# Designing a Minibinder for Lactate Utilization Protein C

The target is bacterial lactate utilization protein C: MSMQAREEILGRLKSARKNTPAARPAKPVLSEINLDEEQLLQRFTSELNAQTGAVYQAKDKEDALRILSEIASAEGFKSILATSADIYGVDIRAFGSQNNISVSTVQDFSDRKAFRESAFAVDASITSADFAVAETGTLGVIFCKEQPRLVSIAPPVHIAIVPVDKLYPVYENVIDQVFDNTDKIPSQFCFITGPSSTADIKGVHFKGMHGPVKIFVIFIMTGGTGHENSNCPGKTMVRQ

The starting binder is: MSFNLEEYVFPYKIALNGFEIFYFRLPGIEDLAEEFRREFPGLSEEEAREEALEAMRAFIRDFVRRNR

Computed backbone of the complex, before any changes:
């Protein structure tokens, strides 16, 4: 392609970006980008605690089971909907049997109506999160057939399990990760943040949805073990 | 451009019980790349794909920062 043709194309693309309210340049890198893991965790925890949530650090998958049991006991859960039976190596069915809690997974349903009824009836959900954003205490979640958005937003309590090496300083880090694997761009992607001090409440665009009242986040501290279900586009992140 | 990125990337800002959700419905990358090639016939298939990826990234970044 000639240099002249390239310049014309770039000029047209700049005009399109103006029309899509992309008028601000890329934000400067925040100081949090230079934070170590402990500092990122502290920032995420501070932000999430301010949002009626709680953060746990599990040294491994067995410790995650212990933490799930403690949460379930304190909250009094009797029924849970999970996105899968295994979330980052954490055996959710073992958790359920050990605590006498009814655990269903997304794969247990062939009927869309029964799945929807379950999502609105259970005490809590357990899902993976694909990313975490320290600056705002935000979860990044990729949705697909195996992880429908209803599991994250319909139950009154959402428990998210996320590897600590998926904790990033700022939104831009996560956005870059989502688009880094061009063969596996997800069709649905979400940032979930609790209430800010200045949050405005807009009308709900999805009929019948109320969102959770509480979010618990469990970081799995053993890095490099973040295998995902390969059937969900955008969740097959390269481990290194 | 004769197409509008908002017709391909469907952003929603939703407040549920005080939780703030930025939800994005994203096009298939090849569908958006086809629009770039139609608009700019001089682009190779790979060049159009690159422009589509950058347009989606920039749009989402700016949406999140303007609405936070």
């Amino acid at each position: 392609m000639s240099m002249q043709a390239r310049e014309e194309i770039l000029g047209r693309l700049k005009s399109a970006r103006k029309n899509t309210p992309a008028a601000r340049p890329a934000k400067p890198v925040l100081s949090e980008i230079n934070l170590d893991e402990e500092q990122l965790l502290q920032r995420f925890t501070s932000e999430l605690n301010a949002q009626t949530g709680a953060v746990y650090q599990a040294k491994d998958k067995e410790d995650a089971l212990r933490i799930l049991s403690e949460i379930a006991s304190a909250e009094g859960f009797k029924s849970i909907l999970a996105t899968s039976a295994d979330i980052y190596g954490v055996d959710i069915r073992a958790f359920g049997s050990q605590n006498n809690i009814s655990v269903s997974t997304v794969q247990d349903f062939s009927d869309r109506k029964a799945f929807r009824e379950s999502a609105f009836a259970v005490d809590a959900s357990i899902t993976s999160a694909d990313f975490a954003v320290a600056e705002t205490g935000t979860l990044g979640v990729i949705f697909c057939k195996e992880q429908p958005r209803l599991v994250s937003i319909a139950p009154p309590v959402h428990i998210a399990i996320v590897p600590v090496d998926k904790l990033y300083p700022v939104y831009e880090n996560v956005i870059d990760q989502v688009f880094d694997n061009t063969d596996k761009i997800p069709s649905q992607f979400c940032f979930i943040t609790g209430p800010s001090s200045t949050a405005d409440i807009k009308g709900v665009h999805f009929k019948g949805m109320h969102g959770p009242v509480k979010i618990f986040v469990i970081f799995i501290m053993t890095g490099g073990t973040g295998h995902e279900n390969s059937n969900c586009p955008g969740k097959t992140m390269v481990r290194q | 451009m004769s197409f509008n990125l908002e017709e391909y990337v469907f952003p929603y800002k939703i407040a549920l019980n005080g939780f703030e959700i930025f939800y994005f419905r994203l096009p298939g990358i090849e569908d958006l790349a086809e629009e770039f090639r139609r608009e700019f016939p001089g682009l190779s298939e790979e060049e159009a794909r690159e422009e589509a990826l950058e347009a989606m990234r920039a749009f989402i970044r700016d949406f999140v920062r303007r609405n936070r």

Every structure and binding effect here is computed rather than measured.

## 1. F19Y and F59Y

Would F19Y with F59Y make the predicted binding worse or better? Neither, really. Binder F19 lies against the target's G194, P195 and P212 to I215. Tyrosine gives up part of that patch but touches T193 and hydrogen-bonds to T52, plausibly an even trade. Position 59 has no lasting contact either way. The starting design remains the current lead.

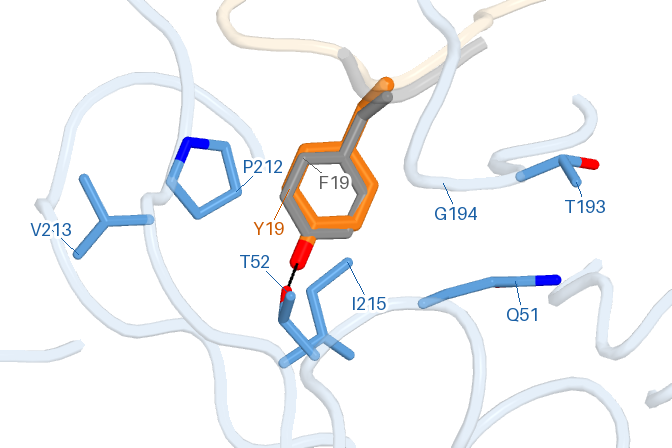
Binder F19Y near target T52, G194 and I215, with the old side chain gray, the new one orange and target residues blue. Throughout, dashed lines are the polar contacts of just the one model drawn; the text goes by what most predictions agree on, which may be fewer bonds.

## 2. N17S and E47N

Are N17S and E47N bad news for modelled binding? No, the news is neutral. In a binder loop, serine keeps a hydrogen bond to the backbone of target H210, though not to G211. Helix position 47 lets go of target M1. Neither lost contact seems essential, and the lead stands.

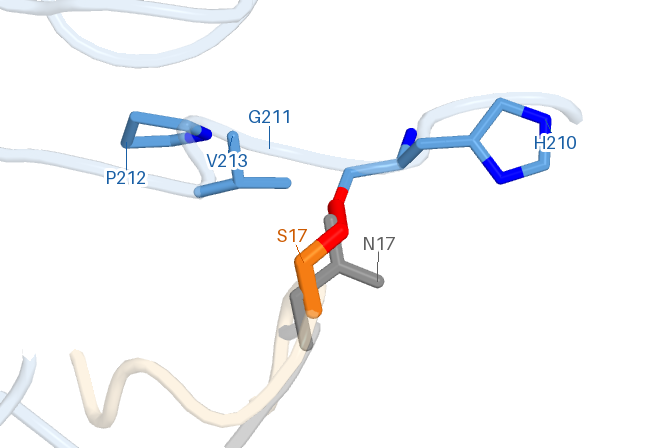
Binder N17S beside target H210 and G211.

## 3. R49K, E51M and D62Q

Is binding predicted to be tighter or looser after R49K, E51M and D62Q? About the same. On the binder's second helix, K49 still touches target T182 but lacks arginine's hydrogen bonds there and its salt bridge to D183. M51 swaps a bridge to target R6 for nonpolar contact with L10, while position 62 stays marginal. These bridges appear dispensable, but the mutant is not kept.

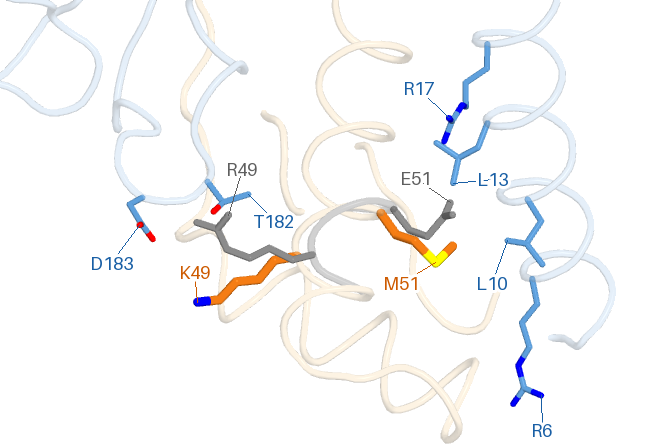
Binder E51M and R49K with target R6, L10, T182 and D183.

## 4. A15L, R61K and R66N

May I ask whether A15L, R61K and R66N are bad news for predicted binding? No, they are good news, and this mutant becomes the current lead. Binder R61 rests against target E172; lysine also reaches I175 and forms a salt bridge with D176. Strand position 15 loses target I201 and only grazes V204 and H205, and position 66 remains peripheral. Better charge pairing is a plausible cause, though the mutations arrive together.

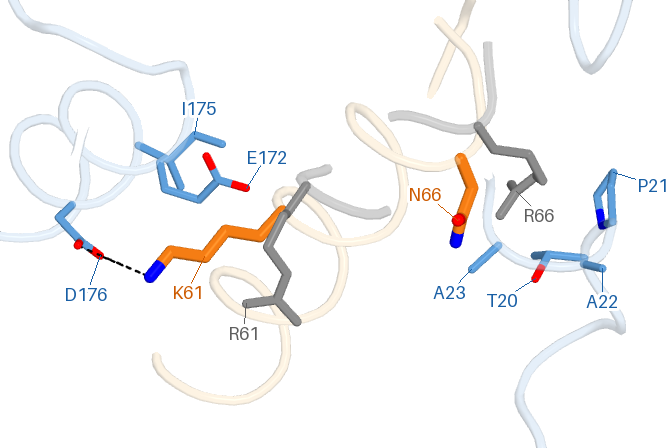
Binder R61K and R66N with target E172, I175, D176 and T20 to A23.

## 5. K13E, A55Y and M56F

With K13E, A55Y and M56F, is modelled binding tightened or loosened? Greatly loosened, so the lead stays. Binder strand position 13 reverses charge but only skims the target before and after. In the second helix, Y55 adds target L10 to its L13 contact, and F56 keeps F179. The pose shifts, separating binder F3 from target L13 and binder F36 from target I9. The bulkier rings may wedge the partners apart, but the charge reversal could also matter.

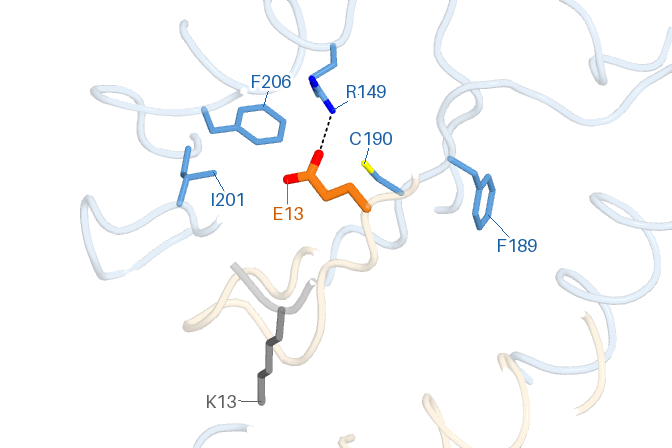
Binder K13E with target I201 and F206, the lead overlaid on the mutant's pose.

## 6. A58I and K61E

With A58I and K61E, is the binder predicted to become less sticky toward the target? Yes, less sticky, and both are dropped. Binder position 58 hardly meets the target in either form. E61 finds a salt bridge with target K27, but puts a negative charge beside D176, lysine's former partner. Repulsion is the likeliest explanation.

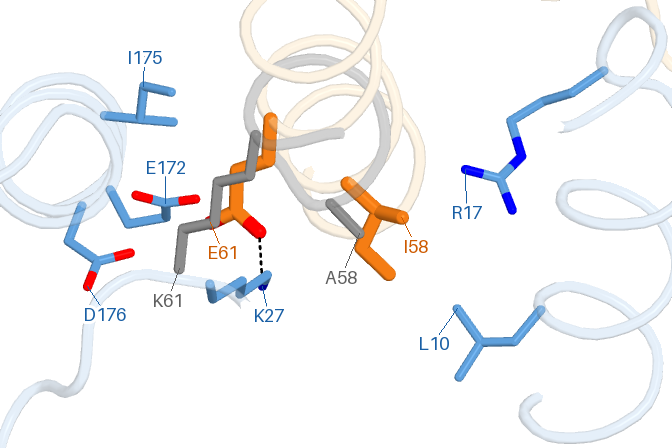
Binder K61E and A58I with target K27, E172, D176 and L10.

## 7. F3L, Y23H and F24Y

Would F3L, Y23H and F24Y make the computed binding worse or better? Far worse, leaving the lead unchanged. Binder L3 largely loses phenylalanine's hold on target R12 and L13. In the binder's second strand, H23 keeps hydrogen bonds to target R149 and Q188 but no longer nestles against R149. Y24 preserves its backbone pairing with target F189, yet brings a hydroxyl to the nonpolar F189 and F191. Any of these could contribute; the contacts do not explain so large a drop.

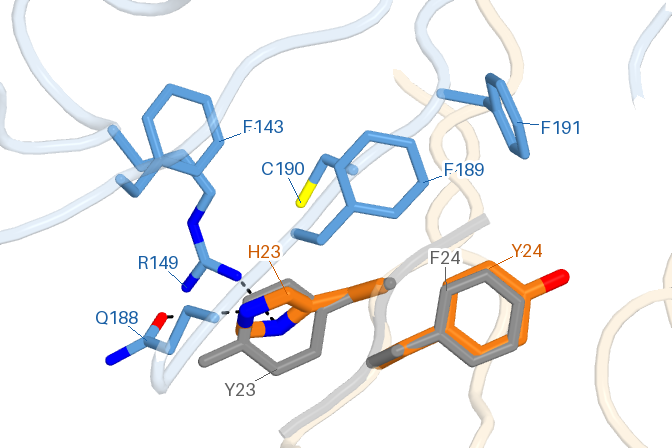
Binder Y23H and F24Y with target R149, Q188, F189 and F191.

## 8. E20R and F24N

Are E20R and F24N bad news? Yes, predicted binding suffers badly, and neither is kept. In the lead, binder E20 and F24 pair backbone to backbone with target T193 and F189, and F24's ring covers F191. The mutant loses all of this and adopts another pose. Small, polar asparagine probably cannot replace the ring, though R20 may share responsibility.

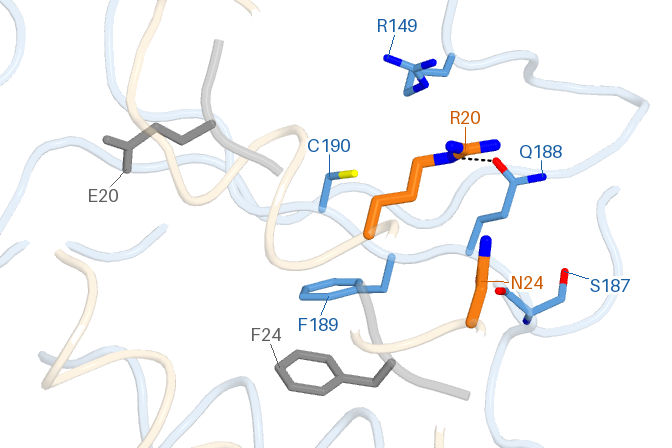
Binder E20R and F24N with target S187 to C190, the lead overlaid on the mutant's pose.

## 9. F3M and F24N

Tighter or looser in the model after F3M and F24N? Much looser, and the lead holds. The binder again sits differently: position 3 leaves target R12 and L13 for R112, and N24 merely brushes S187. Since F24N is common to this mutant and the previous one, it is the main suspect, although it is never tested alone.

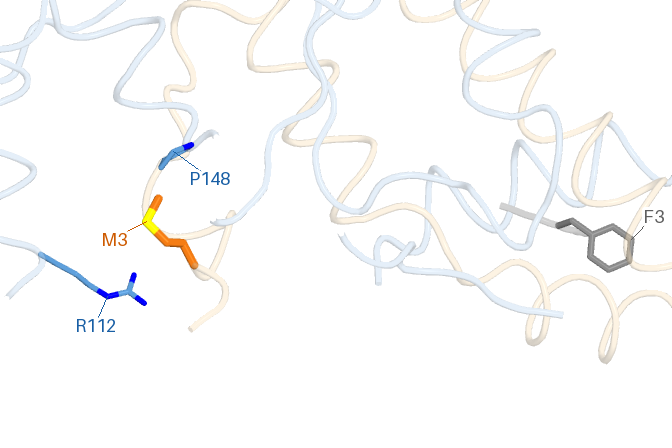
Binder F3M with target R112 and P148, the lead overlaid on the mutant's pose.

## 10. F24W and F40Y

Might F24W and F40Y be bad news for predicted binding? Yes, it weakens, so both are set aside. Binder W24 retains the strand pairing and lies against target F189 and F191. Loop residue Y40 keeps target A5, E8 and I9, and now hydrogen-bonds to R12. The contacts show no clear cause, though tryptophan may fit less comfortably than phenylalanine.

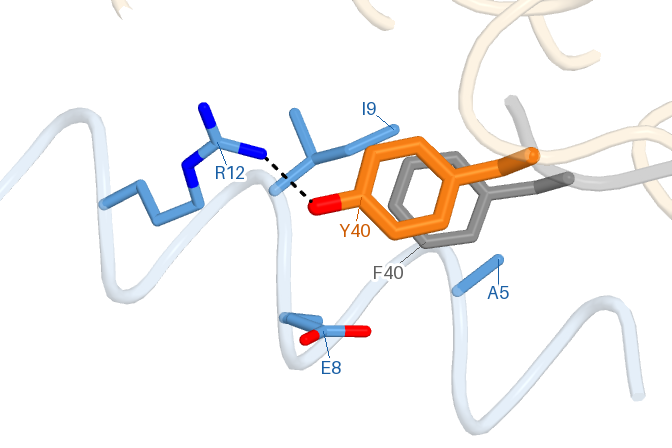
Binder F40Y against target A5, E8, I9 and R12.

## 11. I14V, L26I and I29V

With I14V, L26I and I29V, is computed binding tightened or loosened? Seemingly neither, and the lead carries on. The shorter binder valines lose target F206 at position 14 and I185 at position 29. Loop residue I26 loses target P186 but keeps F179, I185 and its backbone bond to S187. Modest trimming here appears tolerable.

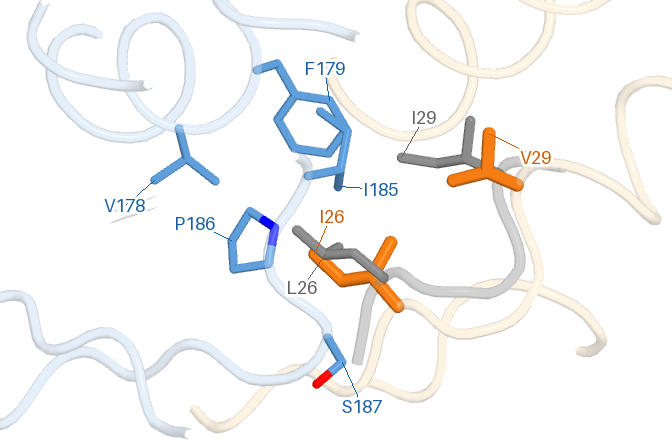
Binder L26I and I29V near target F179, I185, P186 and S187.

## 12. P11A and E51Q

Do P11A and E51Q make the binder less sticky in the prediction? No, stickier, and this mutant becomes the current lead. Binder Q51 stays against target R6 and I9, while losing M1 and the R6 salt bridge. Position 11 makes no lasting contact, but nearby L15 gains target I201 and a backbone bond with V204. Proline lacks a backbone NH, so replacing it may help the first strand settle, though its effect cannot be separated from E51Q.

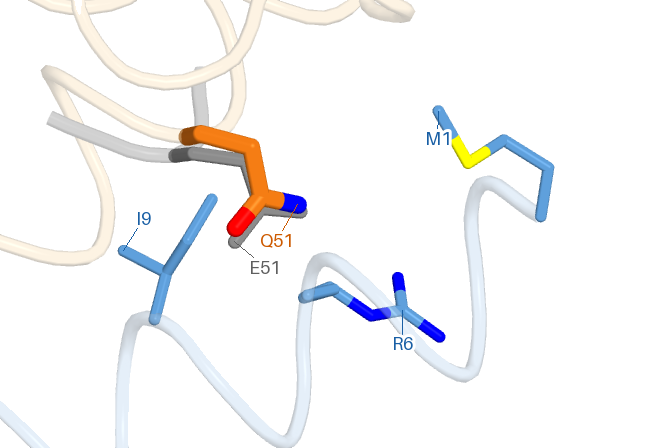
Binder E51Q with target M1, R6 and I9.

## 13. E6R, F22L and D62E

Would E6R, F22L and D62E make the expected binding worse or better? Neither, so the lead is retained. Binder positions 6 and 62 make no lasting target contact. L22 loses target Y171 but keeps both side-chain and backbone contact with F191, suggesting that this strand position can manage without a ring.

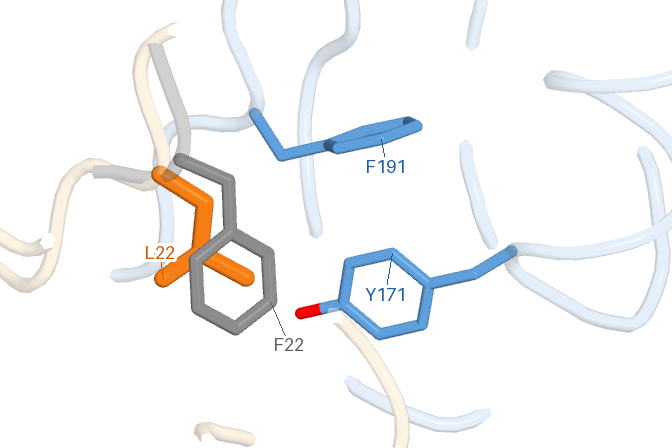
Binder F22L beside target Y171 and F191.

## 14. N17G, F19Y and R68H

Are N17G, F19Y and R68H bad news for modelled binding? No, it hardly moves, and none is adopted. Binder G17 holds target H210 through the backbone, which needs no side chain. Y19 again trades part of its nonpolar patch for a hydrogen bond to target T52. At the binder's end, H68 loses the salt bridge to target E135 but keeps Y171 and adds T136 and T193. The exchanges seem to balance.

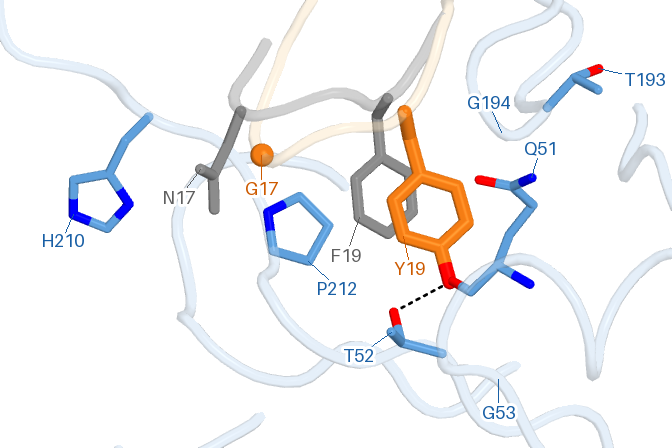
Binder F19Y and N17G with target T52, G194, H210 and P212.

## 15. F59D and K61N

Is predicted binding tighter or looser after F59D and K61N? Neither, really, and the lead stays. Binder N61 keeps target I175 but loses E172 and the D176 salt bridge, while D59 gains a bridge to target R17. Either the new bridge compensates, or a neutral residue at 61 simply costs little.

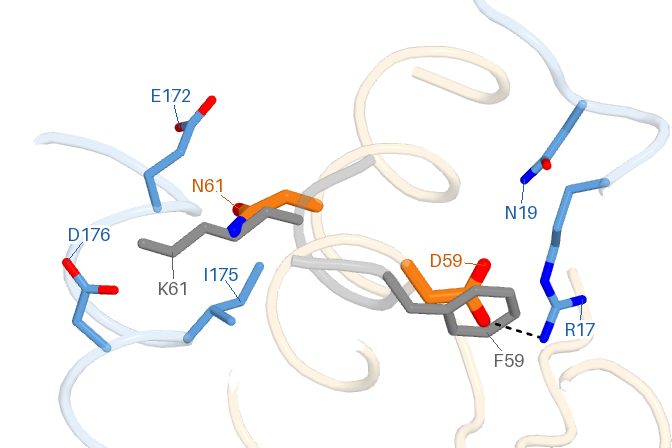
Binder K61N and F59D with target R17, E172, I175 and D176.

## What the target wants

The best design by prediction is mutant 12, carrying P11A, A15L, E51Q, R61K and R66N: MSFNLEEYVFAYKILLNGFEIFYFRLPGIEDLAEEFRREFPGLSEEEAREQALEAMRAFIKDFVRNNR

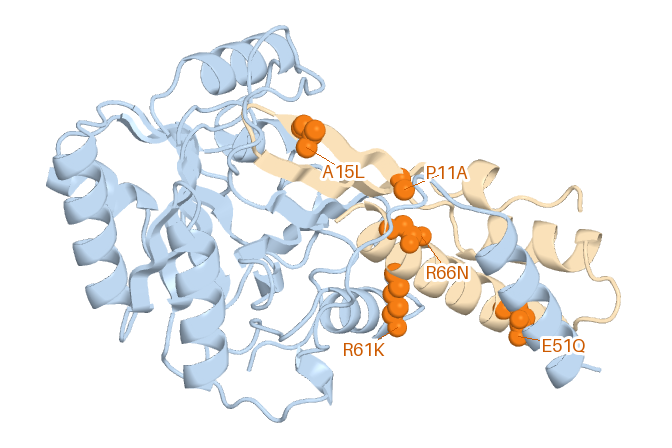
The final complex, with the target pale blue, the binder pale orange and side chains that differ from the start as orange spheres.

The predictions favor a binder strand paired with the target's F189 to T193 through positions 20, 22 and 24. They favor phenylalanine at binder 24, since every mutant replacing it fares worse, always alongside other changes. Binder Y23 offers a ring and hydrogen bonds to target R149 and Q188. Position 22 accepts leucine, 19 takes phenylalanine or tyrosine, and 17 accepts small residues.

Around that strand, the favored design sets nonpolar binder L26, M56, I60 and V64 against the patch formed by target Y171, I175, F179, F189 and F191, and binder F36, F40 and A55 against target I9, R12 and L13. It has lysine at 61 facing acidic target E172 and D176, and alanine at 11 together with glutamine at 51.

The predictions argue against a small polar residue at binder 24, an acid at 61, and bulky rings at 55 and 56 combined with K13E. An individual salt bridge, by contrast, can often be given up with little predicted cost.